The target was bacterial aspartate 1-decarboxylase.

Target sequence: MQRTLLGGKIHRATVTQADLHYVGSITIDKVLMDAADLVEGEQVQVVDIDNGARLVTYVIEGPAGSGVIGINGAAARLISVGDLVIIMSFRQVEESERASWAPRVAHVNERNELVAIGADPSEPVPGADDQVSSKVLVH

Starting nanobody (VHH), numbered sequentially along the chain: QVQLQESGGGLVQAGGSLRLSCVASGRIEDNDFMVWFRQAPGKERKFVAAIFNGTTIYAESVKGRFTISRDNAKNTVHLQMNSLKPEDTAVYYCHSLIRSEKETYWGKGTQVTVSS

Computed backbone of the complex, before any changes:
Amino acid sequence: MQRTLLGGKIHRATVTQADLHYVGSITIDKVLMDAADLVEGEQVQVVDIDNGARLVTYVIEGPAGSGVIGINGAAARLISVGDLVIIMSFRQVEESERASWAPRVAHVNERNELVAIGADPSEPVPGADDQVSSKVLVH
Amino acid sequence: QVQLQESGGGLVQAGGSLRLSCVASGRIEDNDFMVWFRQAPGKERKFVAAIFNGTTIYAESVKGRFTISRDNAKNTVHLQMNSLKPEDTAVYYCHSLIRSEKETYWGKGTQVTVSS
Repeated sequence: MQRTLLGGKIHRATVTQADLHYVGSITIDKVLMDAADLVEGEQVQVVDIDNGARLVTYVIEGPAGSGVIGINGAAARLISVGDLVIIMSFRQVEESERASWAPRVAHVNERNELVAIGADPSEPVPGADDQVSSKVLVH
Repeated sequence: QVQLQESGGGLVQAGGSLRLSCVASGRIEDNDFMVWFRQAPGKERKFVAAIFNGTTIYAESVKGRFTISRDNAKNTVHLQMNSLKPEDTAVYYCHSLIRSEKETYWGKGTQVTVSS
């Protein structure tokens, strides 16, 4: 028996371009794709935090380190440059592997630069306030 | 509980090289995501390089000059830094997602200073 579980997530990325004239897709900085375990052509869900729009599309590889998050095609009528989005992929995971399954969550700043990797999709975005600590969080 | 300890920082002249190491107190495996970040004084922390499952990722500003590698037998990740520039001056932090722990960890950082 398989379950559909979160695979990768890019959390609160800023849309940098939106173009109605391109084929429907989302262009994503290659660094962020790799951090969130995404490959070109992969199906993702995109949620716009600013307006609640949700869509399903596929990923096109963007230049590494560019910070690009490009909304292509008809989705550009729903998602504007400057909006915050959540980009998620899902994996079919065998029940026998479920207990050891962990998603990869890419946390980014306002320029879509990677600032941390997380394994808990429910955690808040780690801020600069954690930058100098190797704290033990368990008590 | 995994602790990460960076070493290998120091003062170096522009054009020089340094090799940073990050030693984990627990076992690291190929599917663990190991990352270097850096933070210059008064600036926000920025991504430098990452390695997982043989795949390496680099920030554009260091591509071609820095090389990330890992030695899982020693629970160590390295950052070879060549052709250093004054703008590489920062505290360098090791960061990891350890899948067996389902946890993320940060090291305390090591200072790299590149003089002109």

All structures and outcomes described here were computed predictions, and none was measured.

## Variant 1: T104W

The swap T104W in the binder's CDR3 ranked worse than the starting design, which remained the running best. The small threonine had rested against target G118. With tryptophan there, no reliable binding arrangement emerged, so the contacts could not show whether its bulk was to blame.

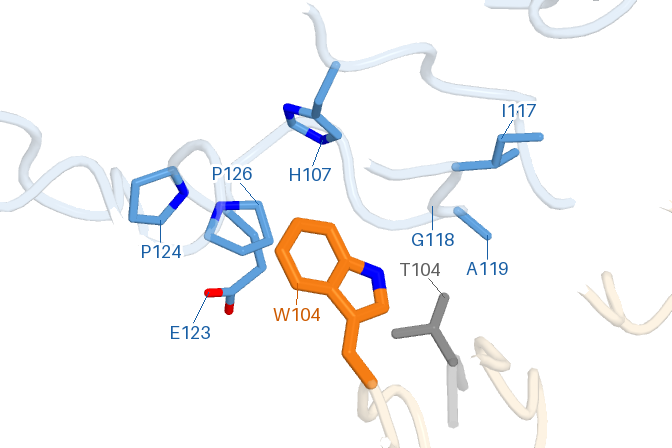
T104W near target H107, I117 to A119, E123, P124 and P126, with the old side chain gray, the new one orange and target residues blue. Each close-up shows one of several predicted models, with close polar atoms joined by dashes; only those that persist from model to model count as bonds in the text.

## Variant 2: F52I and I57L

Two CDR2 swaps, F52I and I57L, left predicted affinity about the same and were not kept. Binder F52 had touched target D34 and R104, whereas the smaller isoleucine reached only R104. At binder position 57, leucine retained target D34 but lost V31. Both positions stayed hydrophobic, and the lost contacts appeared to matter little here.

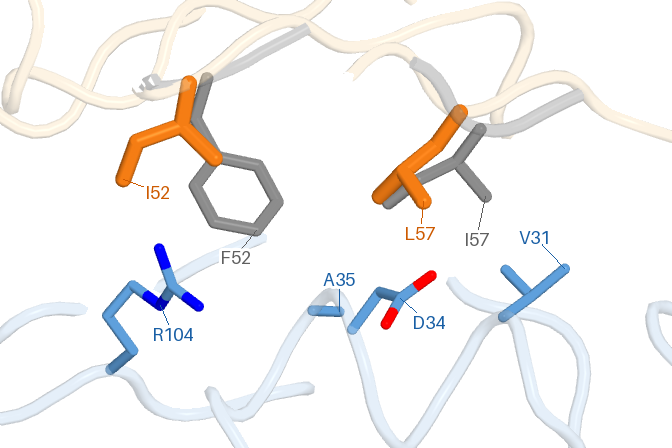
F52I and I57L beside target V31, D34, A35 and R104.

## Variant 3: F52Y and L97Y

Combining F52Y in CDR2 with L97Y in CDR3 gave a variant that scored about level with the running best, and neither swap was adopted. Binder Y52 added a hydrogen bond to target R104 but no longer touched D34. Binder L97 had lain against target I117 and A119, while tyrosine met G118 and A119. The pair seemed to trade contacts without a net benefit.

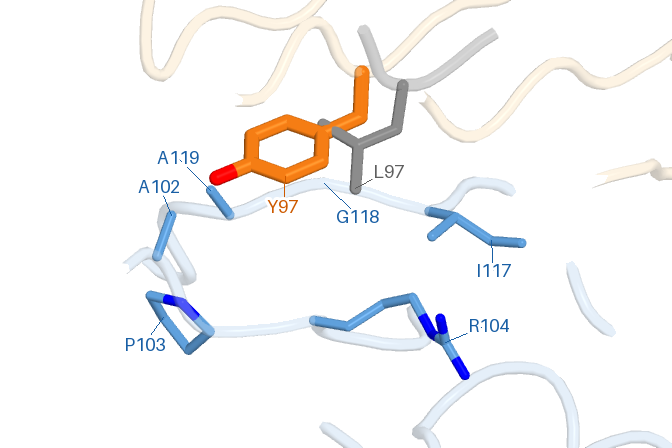
L97Y with target A102 to R104 and I117 to A119.

## Variant 4: F33V and F52L

With F33V in CDR1 and F52L in CDR2, the ranking was essentially unchanged, so the starting design stayed in place. Binder F33 had contacted target A35, R104 and I117, and the shorter valine only grazed the last two. Binder L52 kept target R104 and gave up D34. Neither aromatic ring appeared essential in this background.

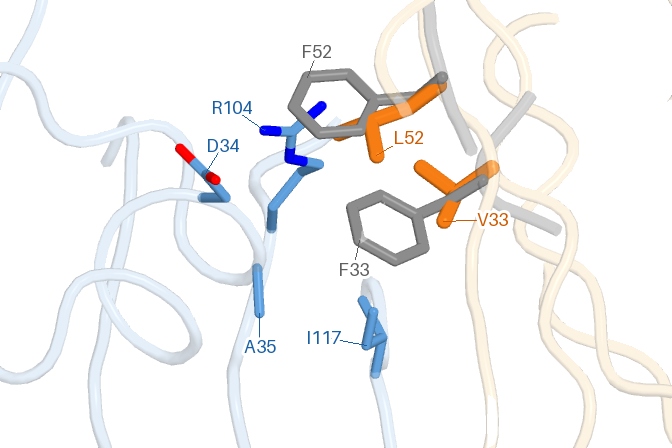
F33V and F52L near target D34, A35, R104 and I117.

## Variant 5: I57L

On its own, the CDR2 swap I57L made no appreciable difference to predicted binding and was set aside. The side chain again lost target V31 while staying against D34, both in a helical part of the target. Leucine matches isoleucine in size and differs in branching, which probably explained the tolerance.

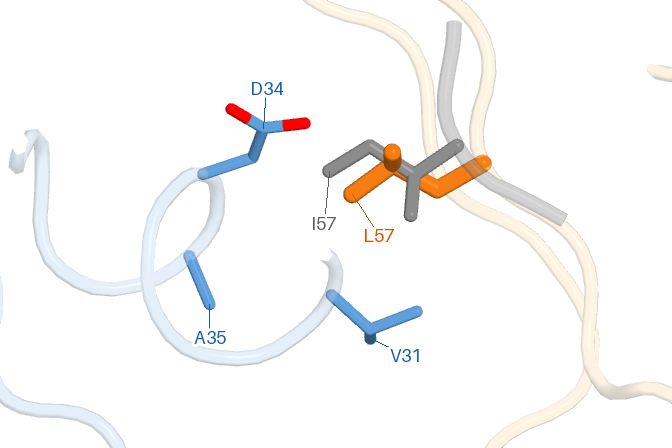
I57L next to target V31, D34 and A35.

## Variant 6: L97W

The CDR3 swap L97W was predicted to strengthen binding greatly, and this variant became the running best. Tryptophan preserved the leucine's contacts with target I117 and A119, extended to A102, P103 and R104, and formed a hydrogen bond to the P103 backbone. Nearby, binder T104 gained contact with target A119, and binder W106 with target A116.

The indole of tryptophan offers a broad nonpolar face and an NH donor. It probably succeeded by bridging two stretches of the target chain, whereas leucine and tyrosine had each reached only one.

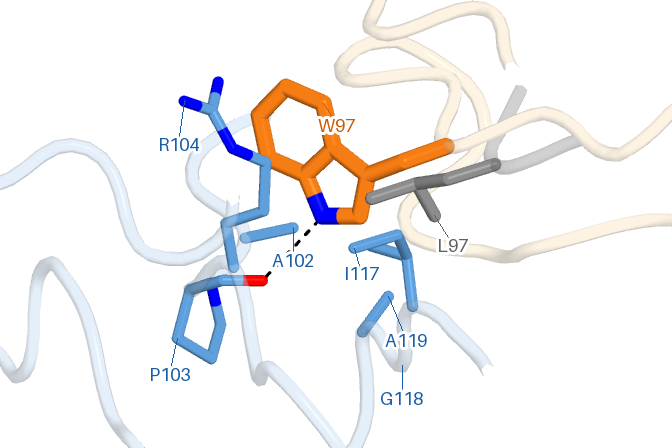
L97W among target A102 to R104 and I117 to A119.

## Variant 7: F52I

Added to the W97 design, F52I in CDR2 scored below the running best and was not retained. Both side chains touched target R104, but the binder as a whole shifted. Binder F33 moved from target A35 to G118 and A119, and binder W97 also picked up G118. Binder F37 lost target L114, and binder I57 lost target V31. The cost may therefore have come from this repositioning more than from the local contact.

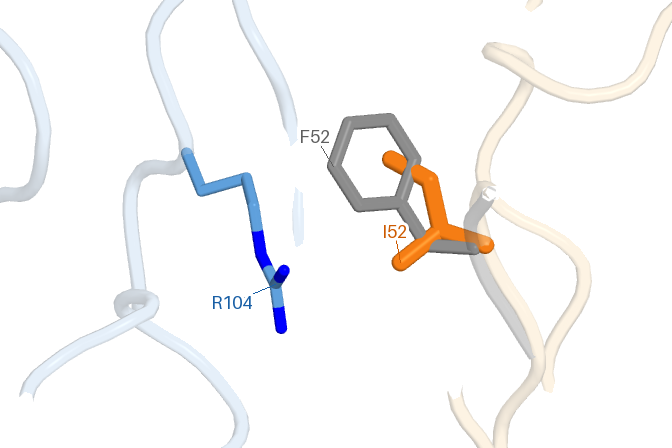
F52I beside target R104, with the old binder overlaid on the new pose.

## Variant 8: W97L and R99P

When W97L and R99P were made together in CDR3, predicted affinity fell sharply, and the running best stood. Binder L97 touched only target G118 and A119, giving up I117, the A102 to R104 stretch and the backbone hydrogen bond. Binder R99 had leaned on target W101, while proline met A102. Contacts with target L114 and A116 were also lost elsewhere. Removal of the tryptophan was the likely cause given variant 6, although the proline was not tested separately.

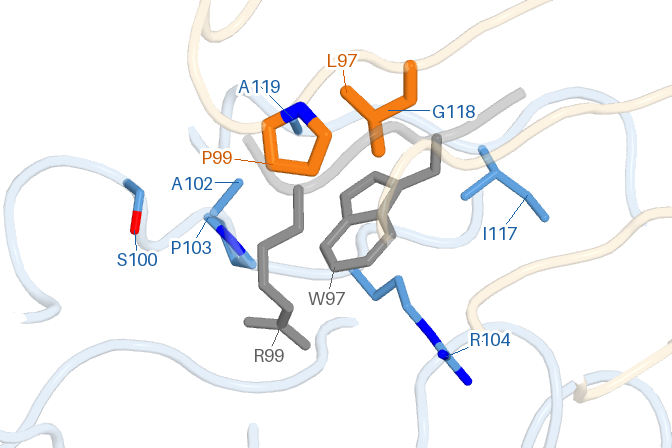
W97L and R99P with target S100, A102 to R104 and I117 to A119.

## Variant 9: F52W and T104D

The variant carrying F52W in CDR2 and T104D in CDR3 ranked far worse and was discarded. Binder W52 kept target R104 and added A102. Binder T104 had sat against target G118 and A119, but aspartate found no stable partner, and binder W97 lost its packing and hydrogen bond with target P103. A carboxylate may be poorly suited to those small, uncharged loop residues, though the effects of the two swaps could not be separated.

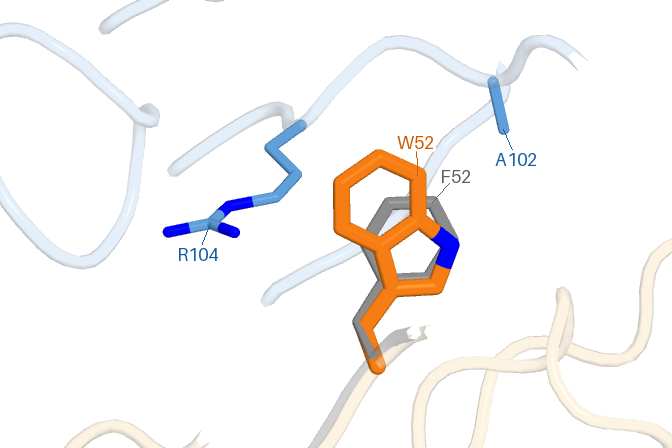
F52W near target A102 and R104, with the old binder superimposed on the new pose.

## Variant 10: F33M and F52I

Pairing F33M in CDR1 with F52I in CDR2 raised predicted affinity, and both swaps entered the running best. Methionine kept the phenylalanine's contacts with target A35, R104 and I117 and dropped the one with D34. Binder I52 remained against target R104.

Because F52I alone had ranked worse on the same parent, the difference pointed to M33, at least alongside I52. Its flexible, nonpolar chain may have fitted more easily than a rigid ring, but no new contact accounted for the gain.

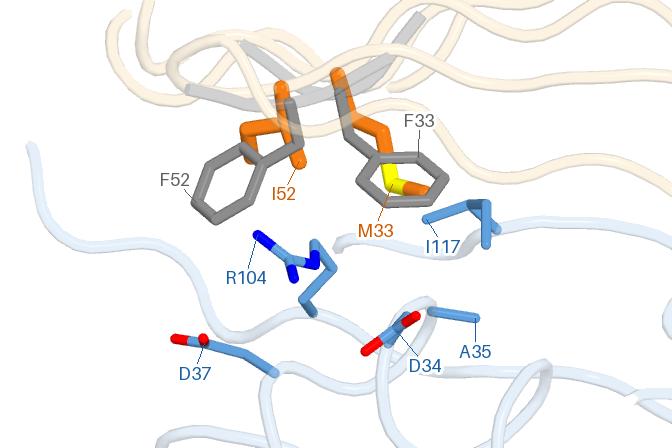
F33M and F52I beside target D34, A35, D37, R104 and I117.

## Variant 11: E103D and T104N

The adjacent CDR3 swaps E103D and T104N were predicted to weaken binding substantially and were dropped. Binder E103 had only brushed target A119, and the shorter aspartate made no lasting contact. Asparagine replaced the threonine's packing against target G118 and A119 with glancing contacts to I117 and G118. Hydrogen bonds from binder R45 and W97 to the target backbone at V115 and P103 also disappeared. Losing threonine's compact, partly nonpolar side chain was a plausible cause, but E103D may have contributed.

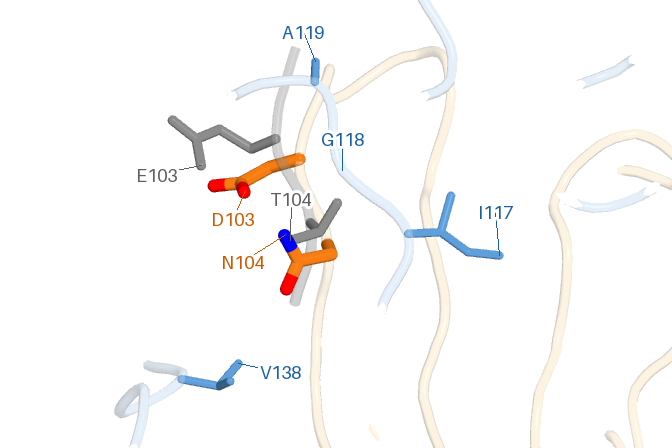
E103D and T104N with target I117, G118, A119 and V138.

## Variant 12: I52W

I52W in CDR2 ranked about equal to the running best, which kept its isoleucine. The larger ring held on to target R104 and also reached D37, while binder R99 gained a hydrogen bond to the backbone of target A102. Extra contacts here thus brought no evident advantage.

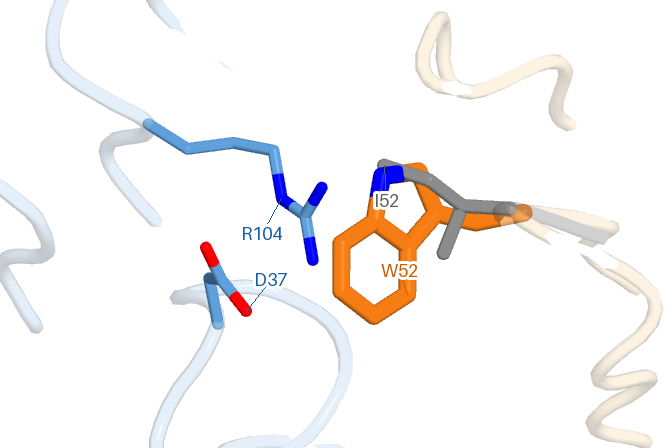
I52W next to target D37 and R104.

## Variant 13: R99P and E103N

With R99P and E103N in CDR3, the variant scored above the running best and replaced it. Binder R99 had rested on target W101, whereas proline lightly touched S100, W101 and A102. Binder N103, like the glutamate, only skimmed target A119.

Other changes lay at unswapped positions. Binder K102 moved its backbone hydrogen bond from target A99 to W101 and its packing from A102 to A99, and binder E60 gained contact with target A64. Proline restricts backbone motion and may have favored this loop arrangement, but neither swap could be credited alone.

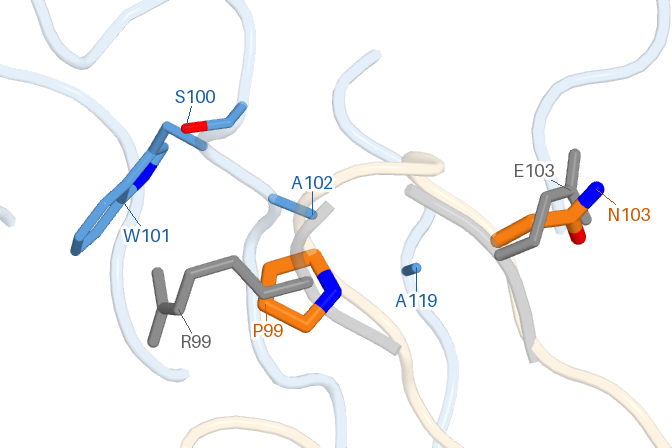
R99P and E103N near target S100, W101, A102 and A119.

## Variant 14: I57A and N103S

After I57A in CDR2 and N103S in CDR3, predicted affinity fell steeply, and neither was carried forward. Binder A57 touched target V31 in place of D34, and binder S103 lost the faint contact with target A119. Despite some new contacts elsewhere, binder M33 lost target R104, and framework residues F37 and R45 lost their respective links to target A116 and V115. Shortening both side chains may have unsettled the wider interface, with the share of each unknown.

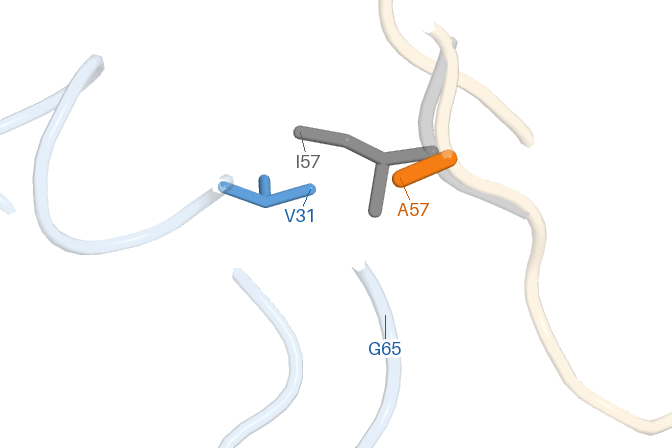
I57A with target V31 and G65, the old binder being laid over the new pose.

## Variant 15: M33Y

The single CDR1 swap M33Y scored far below the running best, so methionine stayed. Tyrosine kept target I117 but exchanged R104 for A35. In the binder's framework, F37, R45 and E60 lost interactions with target A116, V115 and A64, respectively. The rigid, hydroxyl-tipped ring may have been hard to accommodate without disturbing these distant contacts.

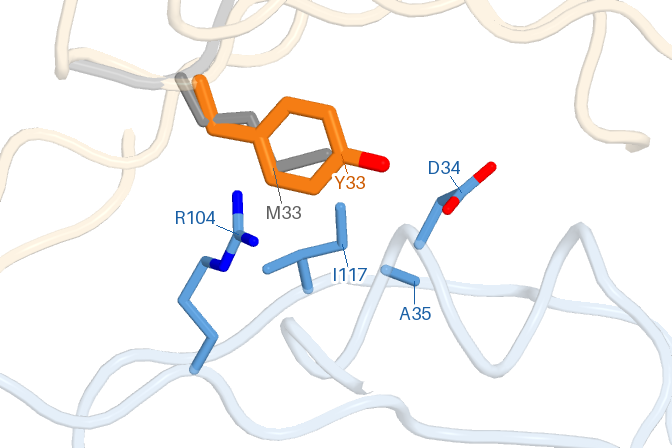
M33Y among target D34, A35, R104 and I117.

## Variant 16: W97P

W97P in CDR3 was predicted to weaken binding severely and was rejected. Tryptophan had spanned target A102 to R104, I117 and A119, with hydrogen bonds to the backbone of P103 and G118. Proline, small and lacking a donor, touched only I117 and G118. Binder K102 also lost its hold on target A99 and W101. The result supported the view that W97 anchored CDR3.

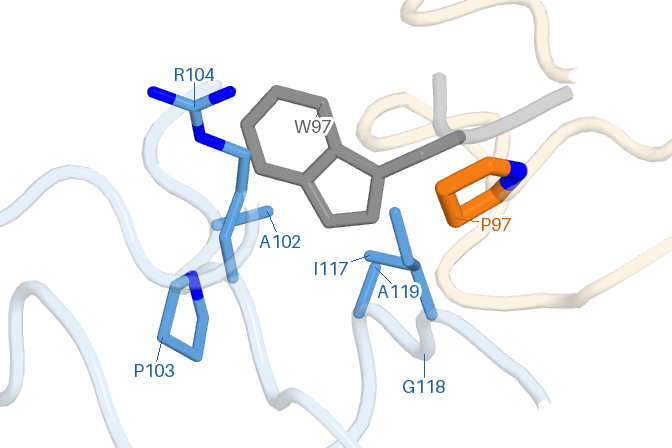
W97P beside target A102 to R104 and I117 to A119.

## Variant 17: P99K and K102H

Together, the CDR3 swaps P99K and K102H ranked far worse, leaving the running best unchanged. Binder K99 made no persistent contact where proline had made light ones. Binder H102 lay against target W101, but lacked the original lysine's hydrogen bond to that backbone and its contact with target A99. A looser loop, the missing bond or both could have been responsible.

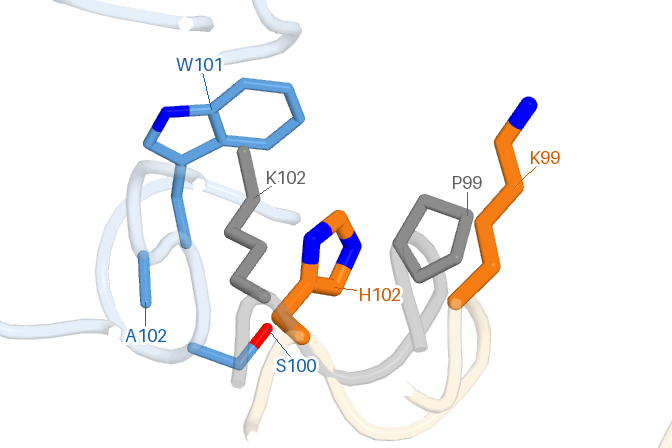
P99K and K102H near target S100, W101 and A102, with the old binder aligned onto the new pose.

## Variant 18: I57L

In this later background, the CDR2 swap I57L scored about the same as the running best and was not adopted. Leucine kept target D34 and this time added V31. The ranking had now held steady whether this swap lost or gained V31, suggesting that the contact carried little weight.

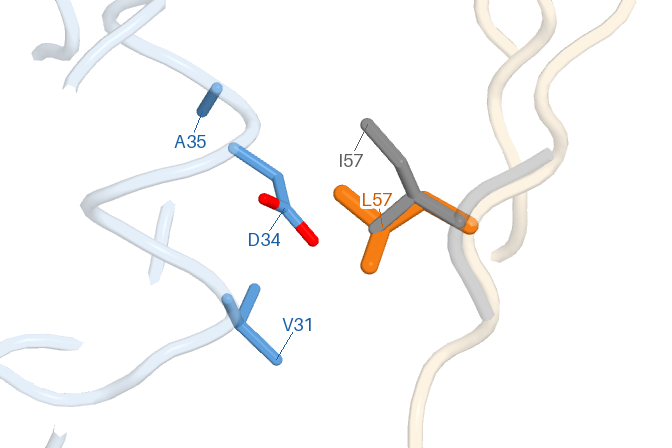
I57L alongside target V31, D34 and A35.

## Final design and target preferences

The best design overall was variant 13, which carried F33M, F52I, L97W, R99P and E103N. It ranked far better than the starting nanobody, and its interface was predicted with confidence.

Final sequence: QVQLQESGGGLVQAGGSLRLSCVASGRIEDNDMMVWFRQAPGKERKFVAAIINGTTIYAESVKGRFTISRDNAKNTVHLQMNSLKPEDTAVYYCHSWIPSEKNTYWGKGTQVTVSS

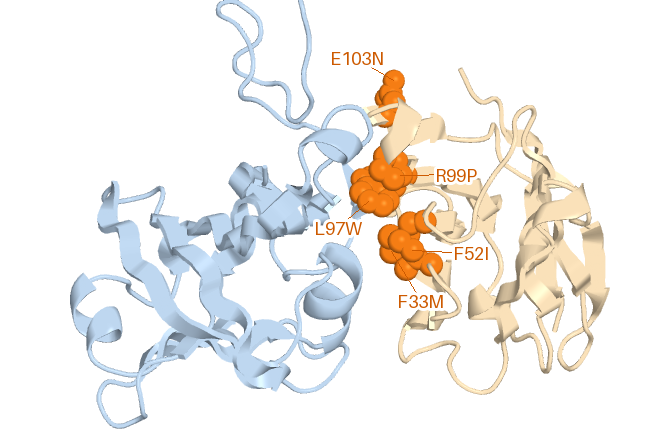
The whole final complex, with the target pale blue, the binder pale orange and side chains that differ from the start as orange spheres.

Above all, the predictions favored tryptophan at binder position 97, where it bridged the target segments A102 to R104 and I117 to A119 and hydrogen-bonded to their backbone. They also favored flexible, nonpolar methionine at binder 33, in combination with I52. In CDR3, the preferred set was P99, K102, N103 and a compact T104, although most of that evidence came from paired swaps.

Unchanged binder residues supplied much of the remaining modelled interface. Aromatic F37, F47 and W106 covered target V31 and L114 to A116, while binder R45 and H95 bonded to the target backbone at V115 and I117. Binder E44 and K46 formed salt bridges with target R111 and E113. Alternatives at these positions were not tested. Binder 57 accepted isoleucine or leucine, and binder 52 accepted several bulky side chains, depending on the accompanying residues.

The predictions argued against replacing W97, and against tyrosine at binder 33 or tryptophan at binder 104. Paired swaps also cast doubt on aspartate or asparagine at 104, alanine at 57, and the joint loss of P99 and K102. Overall, they favored nonpolar packing supported by hydrogen bonds to the target backbone, provided that the framework contacts stayed in place.